# A helical minibinder against a DUF1934 protein

The starting design is a 75-residue minibinder whose three helices lie against the strands and loops of a DUF1934 domain-containing protein from Fructilactobacillus. All structures and binding effects described here come from computation, not from experiment.

Target sequence: MENEKKYQIIHVTVETKITQDGETETHDFSEEGQLVEINDLMYVRYLEHLDQQETPVTFKITDDKHVRLTRKAANDLMLDFVEGEKTKNHYQTPYGRMEIGALAQKVDVEVEHGAPKGHIFVDYALYSNNEKVGDYQIKLHFSL

Starting design: MSILKEFMSEGEKKEYAYLLKRAAQLAKEIAELKSKGEDTEERKKKEKEKAEALKKIARMEQQVMIRAKKEQEKQ

Backbone model:
Amino acid sequence: MENEKKYQIIHVTVETKITQDGETETHDFSEEGQLVEINDLMYVRYLEHLDQQETPVTFKITDDKHVRLTRKAANDLMLDFVEGEKTKNHYQTPYGRMEIGALAQKVDVEVEHGAPKGHIFVDYALYSNNEKVGDYQIKLHFSL
Amino acid sequence: MSILKEFMSEGEKKEYAYLLKRAAQLAKEIAELKSKGEDTEERKKKEKEKAEALKKIARMEQQVMIRAKKEQEKQ
Repeated sequence: MENEKKYQIIHVTVETKITQDGETETHDFSEEGQLVEINDLMYVRYLEHLDQQETPVTFKITDDKHVRLTRKAANDLMLDFVEGEKTKNHYQTPYGRMEIGALAQKVDVEVEHGAPKGHIFVDYALYSNNEKVGDYQIKLHFSL
Repeated sequence: MSILKEFMSEGEKKEYAYLLKRAAQLAKEIAELKSKGEDTEERKKKEKEKAEALKKIARMEQQVMIRAKKEQEKQ
């Protein structure tokens, strides 16, 4: 198979919010990243830098209502966001693998490939079995 | 979780590891109770405990990331 990967260097800004028991914490940052096309699927990728450590983060865009987040560190997290659906996902830790539910109440994706610019907005709740763990918001913007 | 450990105190590292271990153990116990078809009060209590452990894990991770970013900005 030949290399069909095309990518564009982008500037990514991310704001995440976590709300648990009525308390909200916000974390925001900017990174250089890549907008990647593989077999007609779009990916936004960046390395989250904290001190001198790097954590690969990938958003796989299936369509404007379906995005997969992958964050690979000591704990591997993959969350499949499908607007209006509670998906079954897995959280891999050194001590075991646990099922986690993700209910995405809103998924809003726009990609203007030629610019490039766009955004990925996700509002979701995480569940351990039938118990809510928290409410989360991701707001990602990218551009040249 | 090697990145976050660099910004955790020794007490935080121990609590984080404990919470992860406890959540994983509860997941196994919950699955076992479900396979027996047994109820419900014991299983639901364990499910709530697992959720609380995961909440604490998430909160610790967020707080440590915020702390680490602040330390970088001082440099």

Helix 1 sits by target Leu50, Asp51 and Gln53, while helix 2 rests on target Tyr95 and Met98. Helix 3 runs across the strands, from target Asn129 past Val133 and Ile18 to His27. Each round makes replacements in the parent, the best design so far. Residues belong to the binder unless introduced as the target's.

## The outer helices and the ends of helix 3

Round 1 tries I3V/L20P/E47Y. In the parent, Ile3 lies against target Leu50, Gln53 and Thr55, Leu20 against target Thr93 and Tyr95, and Glu47 against target Asn129. The combination is predicted to be strongly deleterious, and the binder can no longer be placed reliably. Proline within helix 2 is the natural suspect, since it breaks backbone hydrogen bonding, but it is not tested alone.

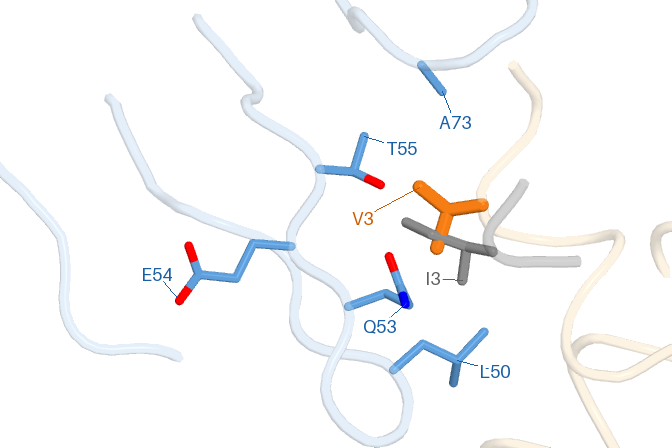
I3V, with the variant laid onto the parent's pose: the old side chain is gray, the new one orange, and target residues including Leu50, Gln53 and Thr55 blue. Dashes in these pictures mark polar contacts in a single prediction; some don't hold up in repeat predictions, and the text doesn't count them.

Round 2 makes M1D/K48N/K69H. Met1 grazes target Ala73 and Ala74, Lys48 rests on target Glu131, and Lys69 holds target Asp28 through a salt bridge and a hydrogen bond to its backbone. The predicted effect is deleterious. His69 instead hydrogen-bonds to target His27 and reaches target Phe29 and Leu50, while Asp1 and Asn48 make only glancing contact. The new packing may not repay the removal of lysines from beside acidic target residues.

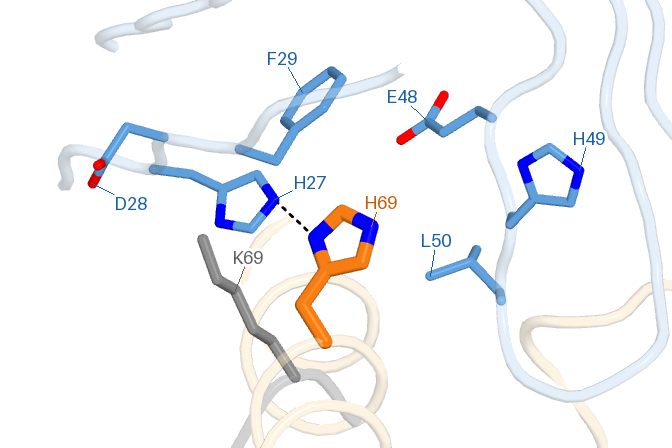
K69H beside target His27, Asp28, Phe29 and Leu50.

In round 3, A27L/E47I/K55Y changes Ala27, just within reach of target Met98, along with Glu47 on target Asn129 and Lys55, which engages target Gln20, Asp21 and Val133. This set is predicted to be deleterious. Leu27 brushes target Arg97, and Ile47 meets target Asn129 and Glu131. Tyr55 adds packing against target Ile18 but gives up the salt bridge to target Asp21 and the backbone hydrogen bond to target Gln20, plausibly a poor exchange.

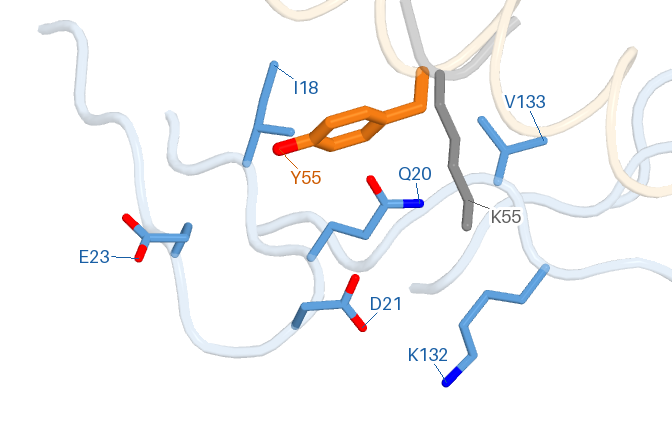
K55Y among target Ile18, Gln20, Asp21 and Val133.

Round 4 introduces M1V/A23L, where Met1 skims target Ala73 and Ala74 and Ala23 sits on target Met98. The pair is predicted to be deleterious. Val1 stays peripheral and Leu23 keeps the same partner, but Arg59 and Lys69 lose hydrogen bonds to the target. Extra bulk at position 23 may nudge the binder, though the local contacts offer no clear explanation.

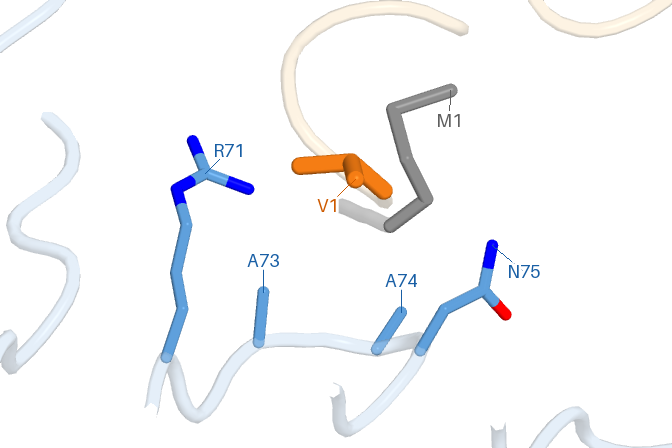
M1V near target Arg71, Ala73, Ala74 and Asn75.

Round 5, K21L/E47N, alters Lys21 on target Tyr95 and Glu47 on target Asn129. The prediction is strongly deleterious, with no dependable binding orientation. Both positions face target loops, but without a pose the cause remains open.

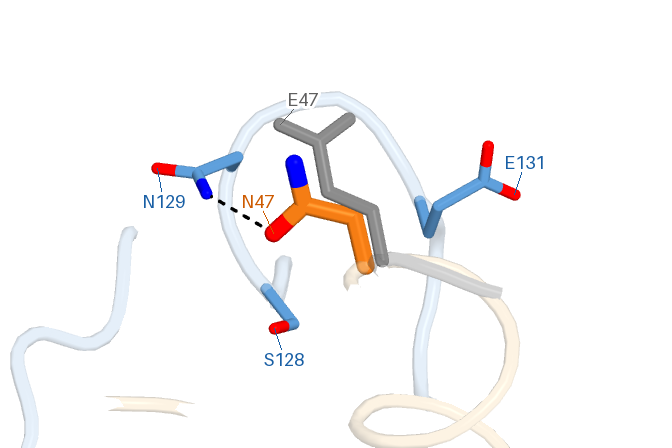
E47N with target Ser128, Asn129 and Glu131.

Round 6 brings S2I/A17E/I66Q. Ala17 lies on target Tyr95, while Ser2 only brushes target Ala74 and Ile66 skims target Glu25 through His27. Together they are predicted to be neutral. Ile2 remains marginal, Glu17 gains a hydrogen bond to target Tyr95, and Gln66 settles on target His27 as Met65 leaves it, so gains and losses may cancel.

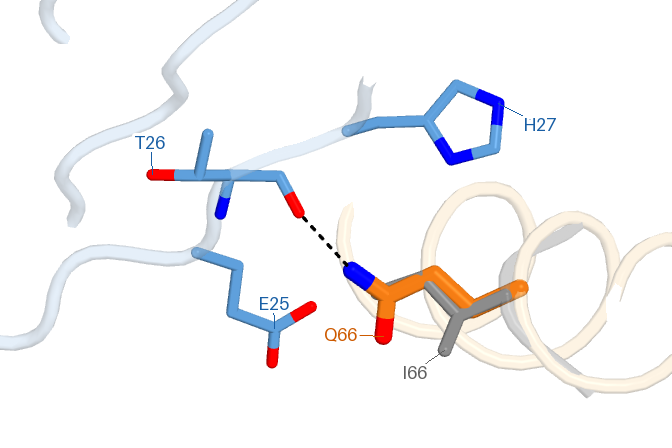
I66Q alongside target Glu25, Thr26 and His27.

Round 7 tests E47Y alone, at the contact with target Asn129. It is predicted to be deleterious. Tyr47 retains that contact and adds a backbone hydrogen bond to target Ser128, but Lys50 abandons target Ser128 and Asn129 for the backbone of target Glu99. The large ring probably disturbs this polar network.

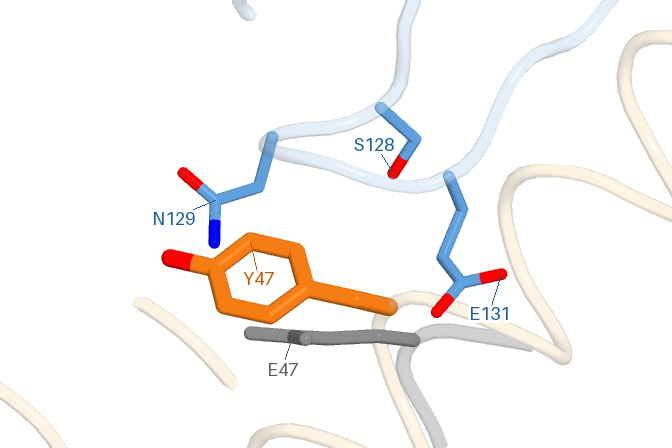
E47Y beside target Ser128, Asn129 and Glu131.

Round 8 combines I3K/R59K. Ile3 contacts target Leu50, Gln53 and Thr55, and Arg59 hydrogen-bonds to target Gln20. The result is predicted to be neutral. Lys3 keeps only target Gln53, while Lys59 switches to a salt bridge with target Glu23, which may offset the lost packing.

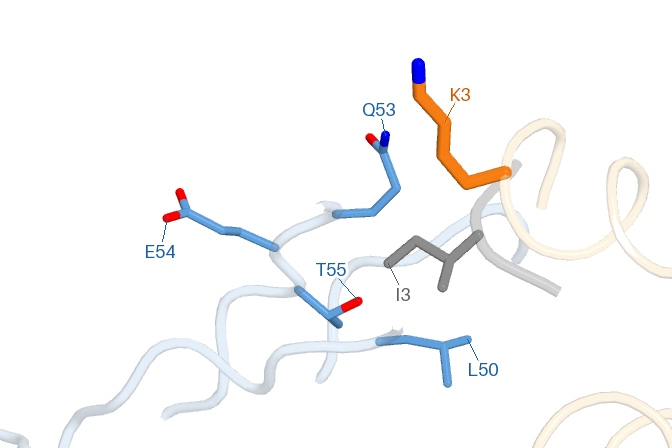
I3K near target Leu50, Gln53 and Thr55.

## Helix 3 across the strands

Round 9 makes Q62H, where Gln62 lies over target Ile18 and Glu25. The replacement is predicted to be neutral. His62 extends to target Thr26 and His27 and hydrogen-bonds to target Glu25, while Lys55 loses its packing against target Gln20. Wider coverage by a polar ring is apparently not enough to help.

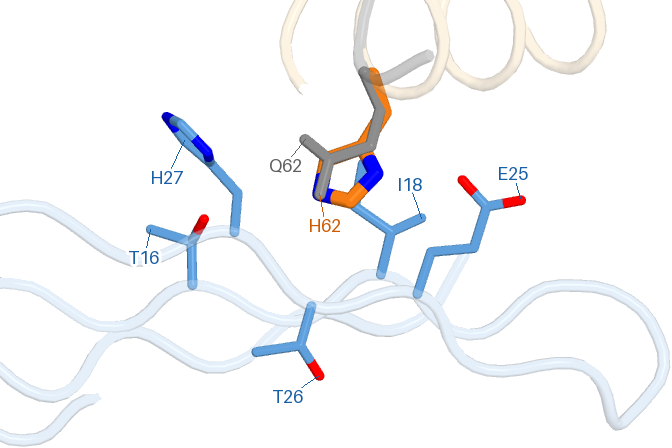
Q62H over target Ile18, Glu25, Thr26 and His27.

In round 10, M65L replaces the methionine resting on target His27. It is predicted to be beneficial, and this variant becomes the parent. Leu65 has the same partner, but its neighbors engage further: Arg59 pairs with target Glu23, Gln62 hydrogen-bonds to the backbone of target Glu25, and Lys69 meets target His27. Leucine is less flexible than methionine and may seat this stretch of helix more firmly.

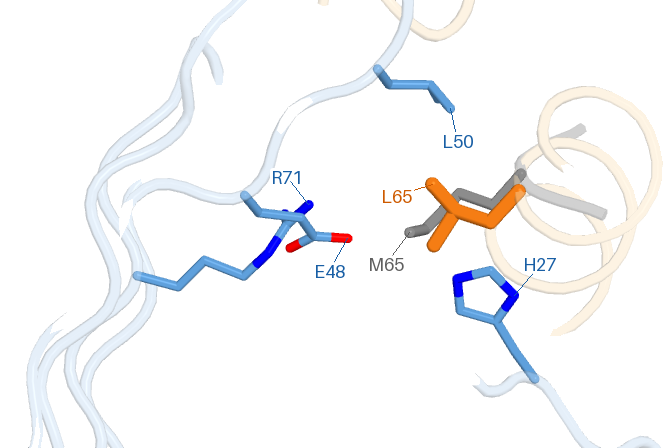
M65L among target His27, Glu48, Leu50 and Arg71.

Round 11 tries I3L/K21W/K55R. Ile3 now touches target Leu50 and Gln53, Lys21 leans on target Tyr95, and Lys55 engages target Gln20, Asp21 and Val133. The predicted outcome is deleterious. Leu3 loses target Leu50, Trp21 finds no new partner, and Arg55 trades the salt bridge for a hydrogen bond to the backbone of target Lys132. That lost charge pair echoes round 3 and may contribute, although the recent gains at Arg59 and Gln62 also disappear.

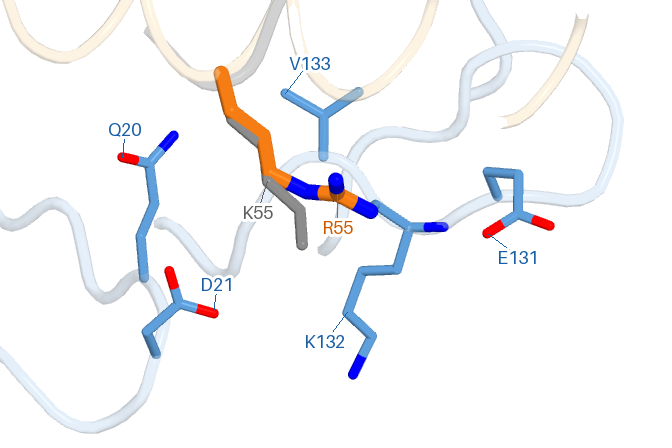
K55R with target Gln20, Asp21, Lys132 and Val133.

Round 12 introduces I3V/A17I/Q62F. Ile3 sits on target Leu50 and Gln53, Ala17 now scarcely reaches target Tyr95, and Gln62 covers target Ile18 while hydrogen-bonding to target Thr16 and Glu25. The set is predicted to be beneficial and is carried forward. Val3 preserves its position's contacts, Ile17 closes onto target Tyr95, and Phe62 spreads across target Thr16 through Ile18 and Glu25 through His27. Broad nonpolar packing on the strands may outweigh the lost hydrogen bonds, but its contribution cannot be separated from those of the other replacements.

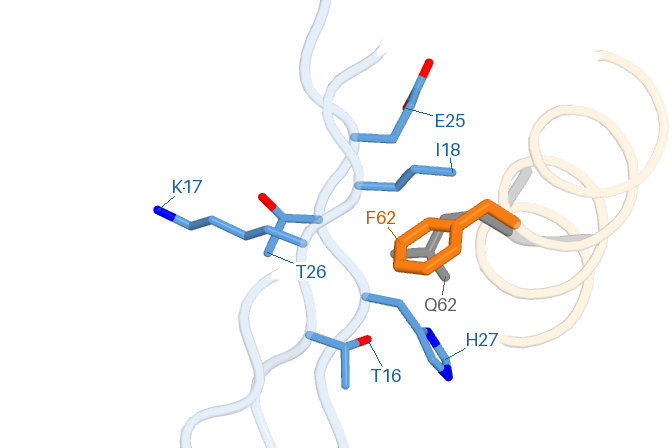
Q62F over target Thr16, Lys17, Ile18, Glu25, Thr26 and His27.

Round 13 makes E47I/A58F. Glu47 rests on target Asn129, and Ala58 has only slight contact with target Ile18, Gln20 and Tyr136. Predicted to be beneficial, the pair joins the parent. Ile47 stays on target Asn129, while Phe58 reaches a hydrophobic cluster of target Tyr91, Ile100, Leu126 and Val133. Leu54 and Ile57 also come against target Tyr91, though Leu54 and Ile66 shed other contacts. Filling space that alanine left open is the likeliest explanation, although A58F is not tested alone.

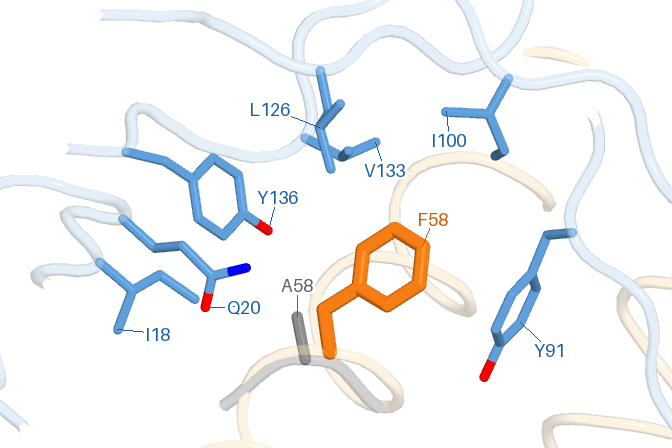
A58F among target Tyr91, Ile100, Leu126, Val133 and Tyr136.

## The amino terminus and the face of helix 3

Round 14 applies M1R/S2P/F7Y. Met1 has no stable partner, Ser2 grazes target Gln53, and Phe7 lies against target Asp51. The change is predicted to be neutral. Arg1 and Pro2 only brush target Gln53, and Tyr7 loosens from target Asp51, suggesting that these positions contribute little.

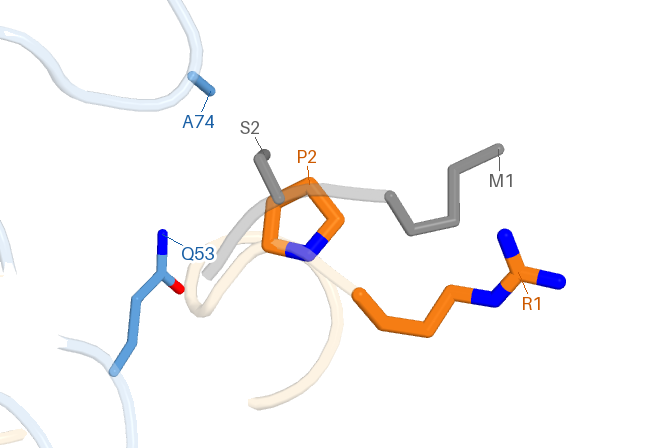
M1R/S2P near target Gln53 and Ala74.

Round 15 tests S2M/R59L/L65R. Ser2 skims target Gln53, Arg59 now forms a salt bridge with target Glu25, and Leu65 contacts target His27 and Leu50. The net effect is predicted to be neutral. Met2 stays marginal, and Leu59 exchanges the bridge for packing against target Ile18. Arg65 keeps the leucine's partners and pairs with target Glu48, but it also approaches the positive target Arg71, so attraction and repulsion may balance.

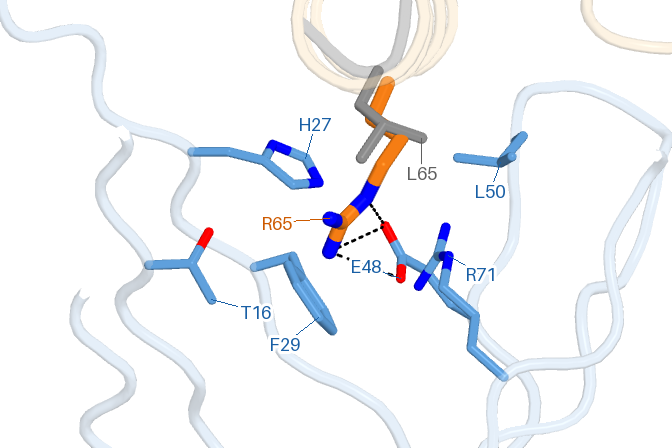
L65R among target His27, Glu48, Leu50 and Arg71.

In round 16, F58L/R59E/Q63I changes Phe58 in the hydrophobic cluster, Arg59 at its bridge to target Glu25, and Gln63, which lightly touches the same glutamate. The variant is predicted to be deleterious. Leu58 retains only target Val133, and Leu54 and Ile57 leave target Tyr91. Glu59 contacts target Gln20 and Val133 but lies near the like-charged target Asp21. A less filled cluster and charge repulsion could both contribute, despite Ile63 gaining contact with target Ile18 and Glu25.

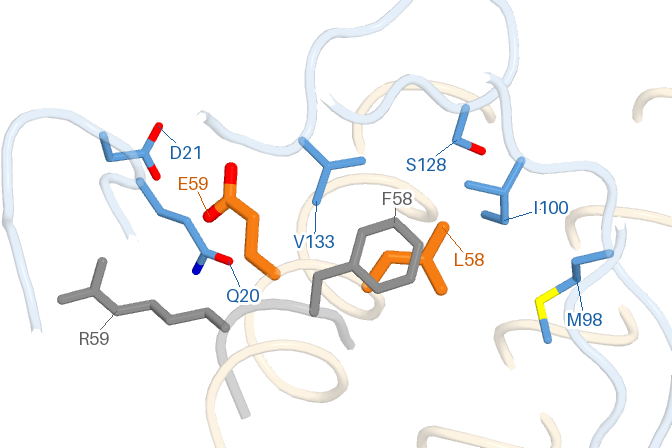
F58L/R59E, with the old binder laid onto the new pose, near target Gln20, Asp21, Ile100 and Val133.

Round 17 makes A27L/F62E. Ala27 just reaches target Met98, while Phe62 spans the strands around target Ile18 and Glu25. This pair is predicted to be strongly deleterious. The binder shifts, neither new residue holds a lasting contact, and Glu61, Leu65 and Ile66 each lose an interaction. Putting a carboxylate in place of the ring beside target Glu25 probably both removes packing and adds repulsion. A27L also appeared in round 3, however, and may share the blame.

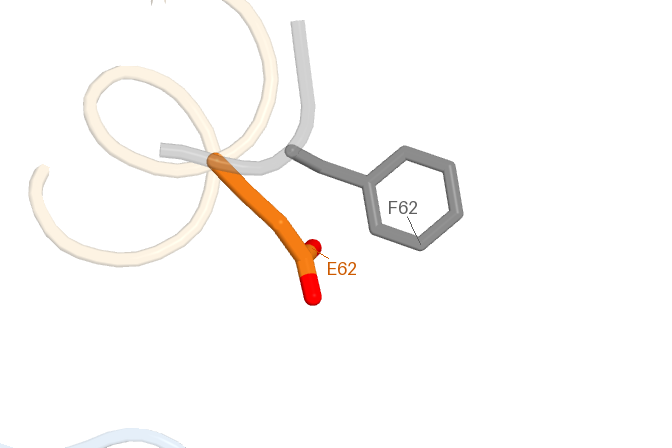
F62E, with the old binder laid onto the new pose and no target residue close enough to draw.

## Helix 1 at the target's Asp51 loop

Round 18 combines E6K/S35A. Glu6 hydrogen-bonds to target Gln53 and sits near the similarly charged target Asp51, while Ser35 has no consistent contact. The prediction is neutral. Ala35 stays out of the interface, and Lys6 forms a salt bridge with target Asp51 at the expense of the hydrogen bond, perhaps an even trade.

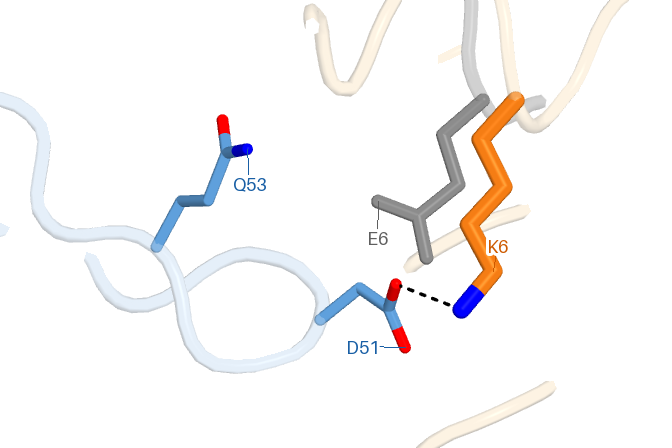
E6K beside target Asp51 and Gln53.

Round 19 makes E6K by itself, again replacing the glutamate beside target Asp51 and Gln53. It too is predicted to be neutral. The same salt bridge forms, and the Met1 backbone hydrogen-bonds to target Gln53. A charge pair at the rim, where water competes, may simply be worth little.

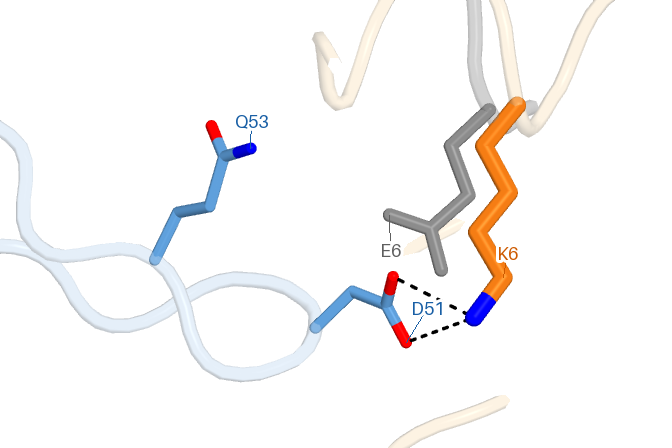
E6K as a single replacement, with target Asp51 and Gln53.

## The interface as a whole

The best design is the parent established in round 13, carrying I3V/A17I/E47I/A58F/Q62F/M65L. Relative to the start, these replacements together are predicted to be strongly beneficial, and the interface is modelled with confidence.

Final design: MSVLKEFMSEGEKKEYIYLLKRAAQLAKEIAELKSKGEDTEERKKKIKEKAEALKKIFRMEFQVLIRAKKEQEKQ

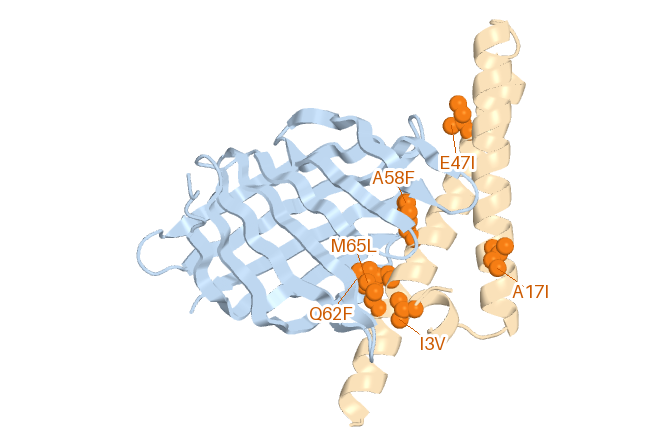
The final complex, with the target pale blue, the binder pale orange, and side chains that differ from the start as orange spheres.

The predictions favor a binder that lays a hydrophobic face of helix 3 across the target's strands. Phe58 fills the cluster around target Tyr91 and Ile100, supported by Leu54 and Ile57, and Phe62 covers the strands bearing target Ile18 and Glu25. Leucine at position 65 suits target His27 and is the only beneficial replacement tested alone. On helix 2, nonpolar Ile17 and Leu20 rest against target Tyr95.

Around that core, the predictions favor keeping Lys50 hydrogen-bonded to target Ser128 and Asn129, and Lys55 paired with target Asp21. The amino terminus and position 6 appear permissive. Tyrosine at position 47 is disfavored, although isoleucine is accommodated. On the less direct evidence of combined replacements, the predictions also argue against proline within helix 2, extra bulk at positions 23 and 27, a smaller side chain at 58, and acidic residues at 59 or 62, which face the target's own carboxylates.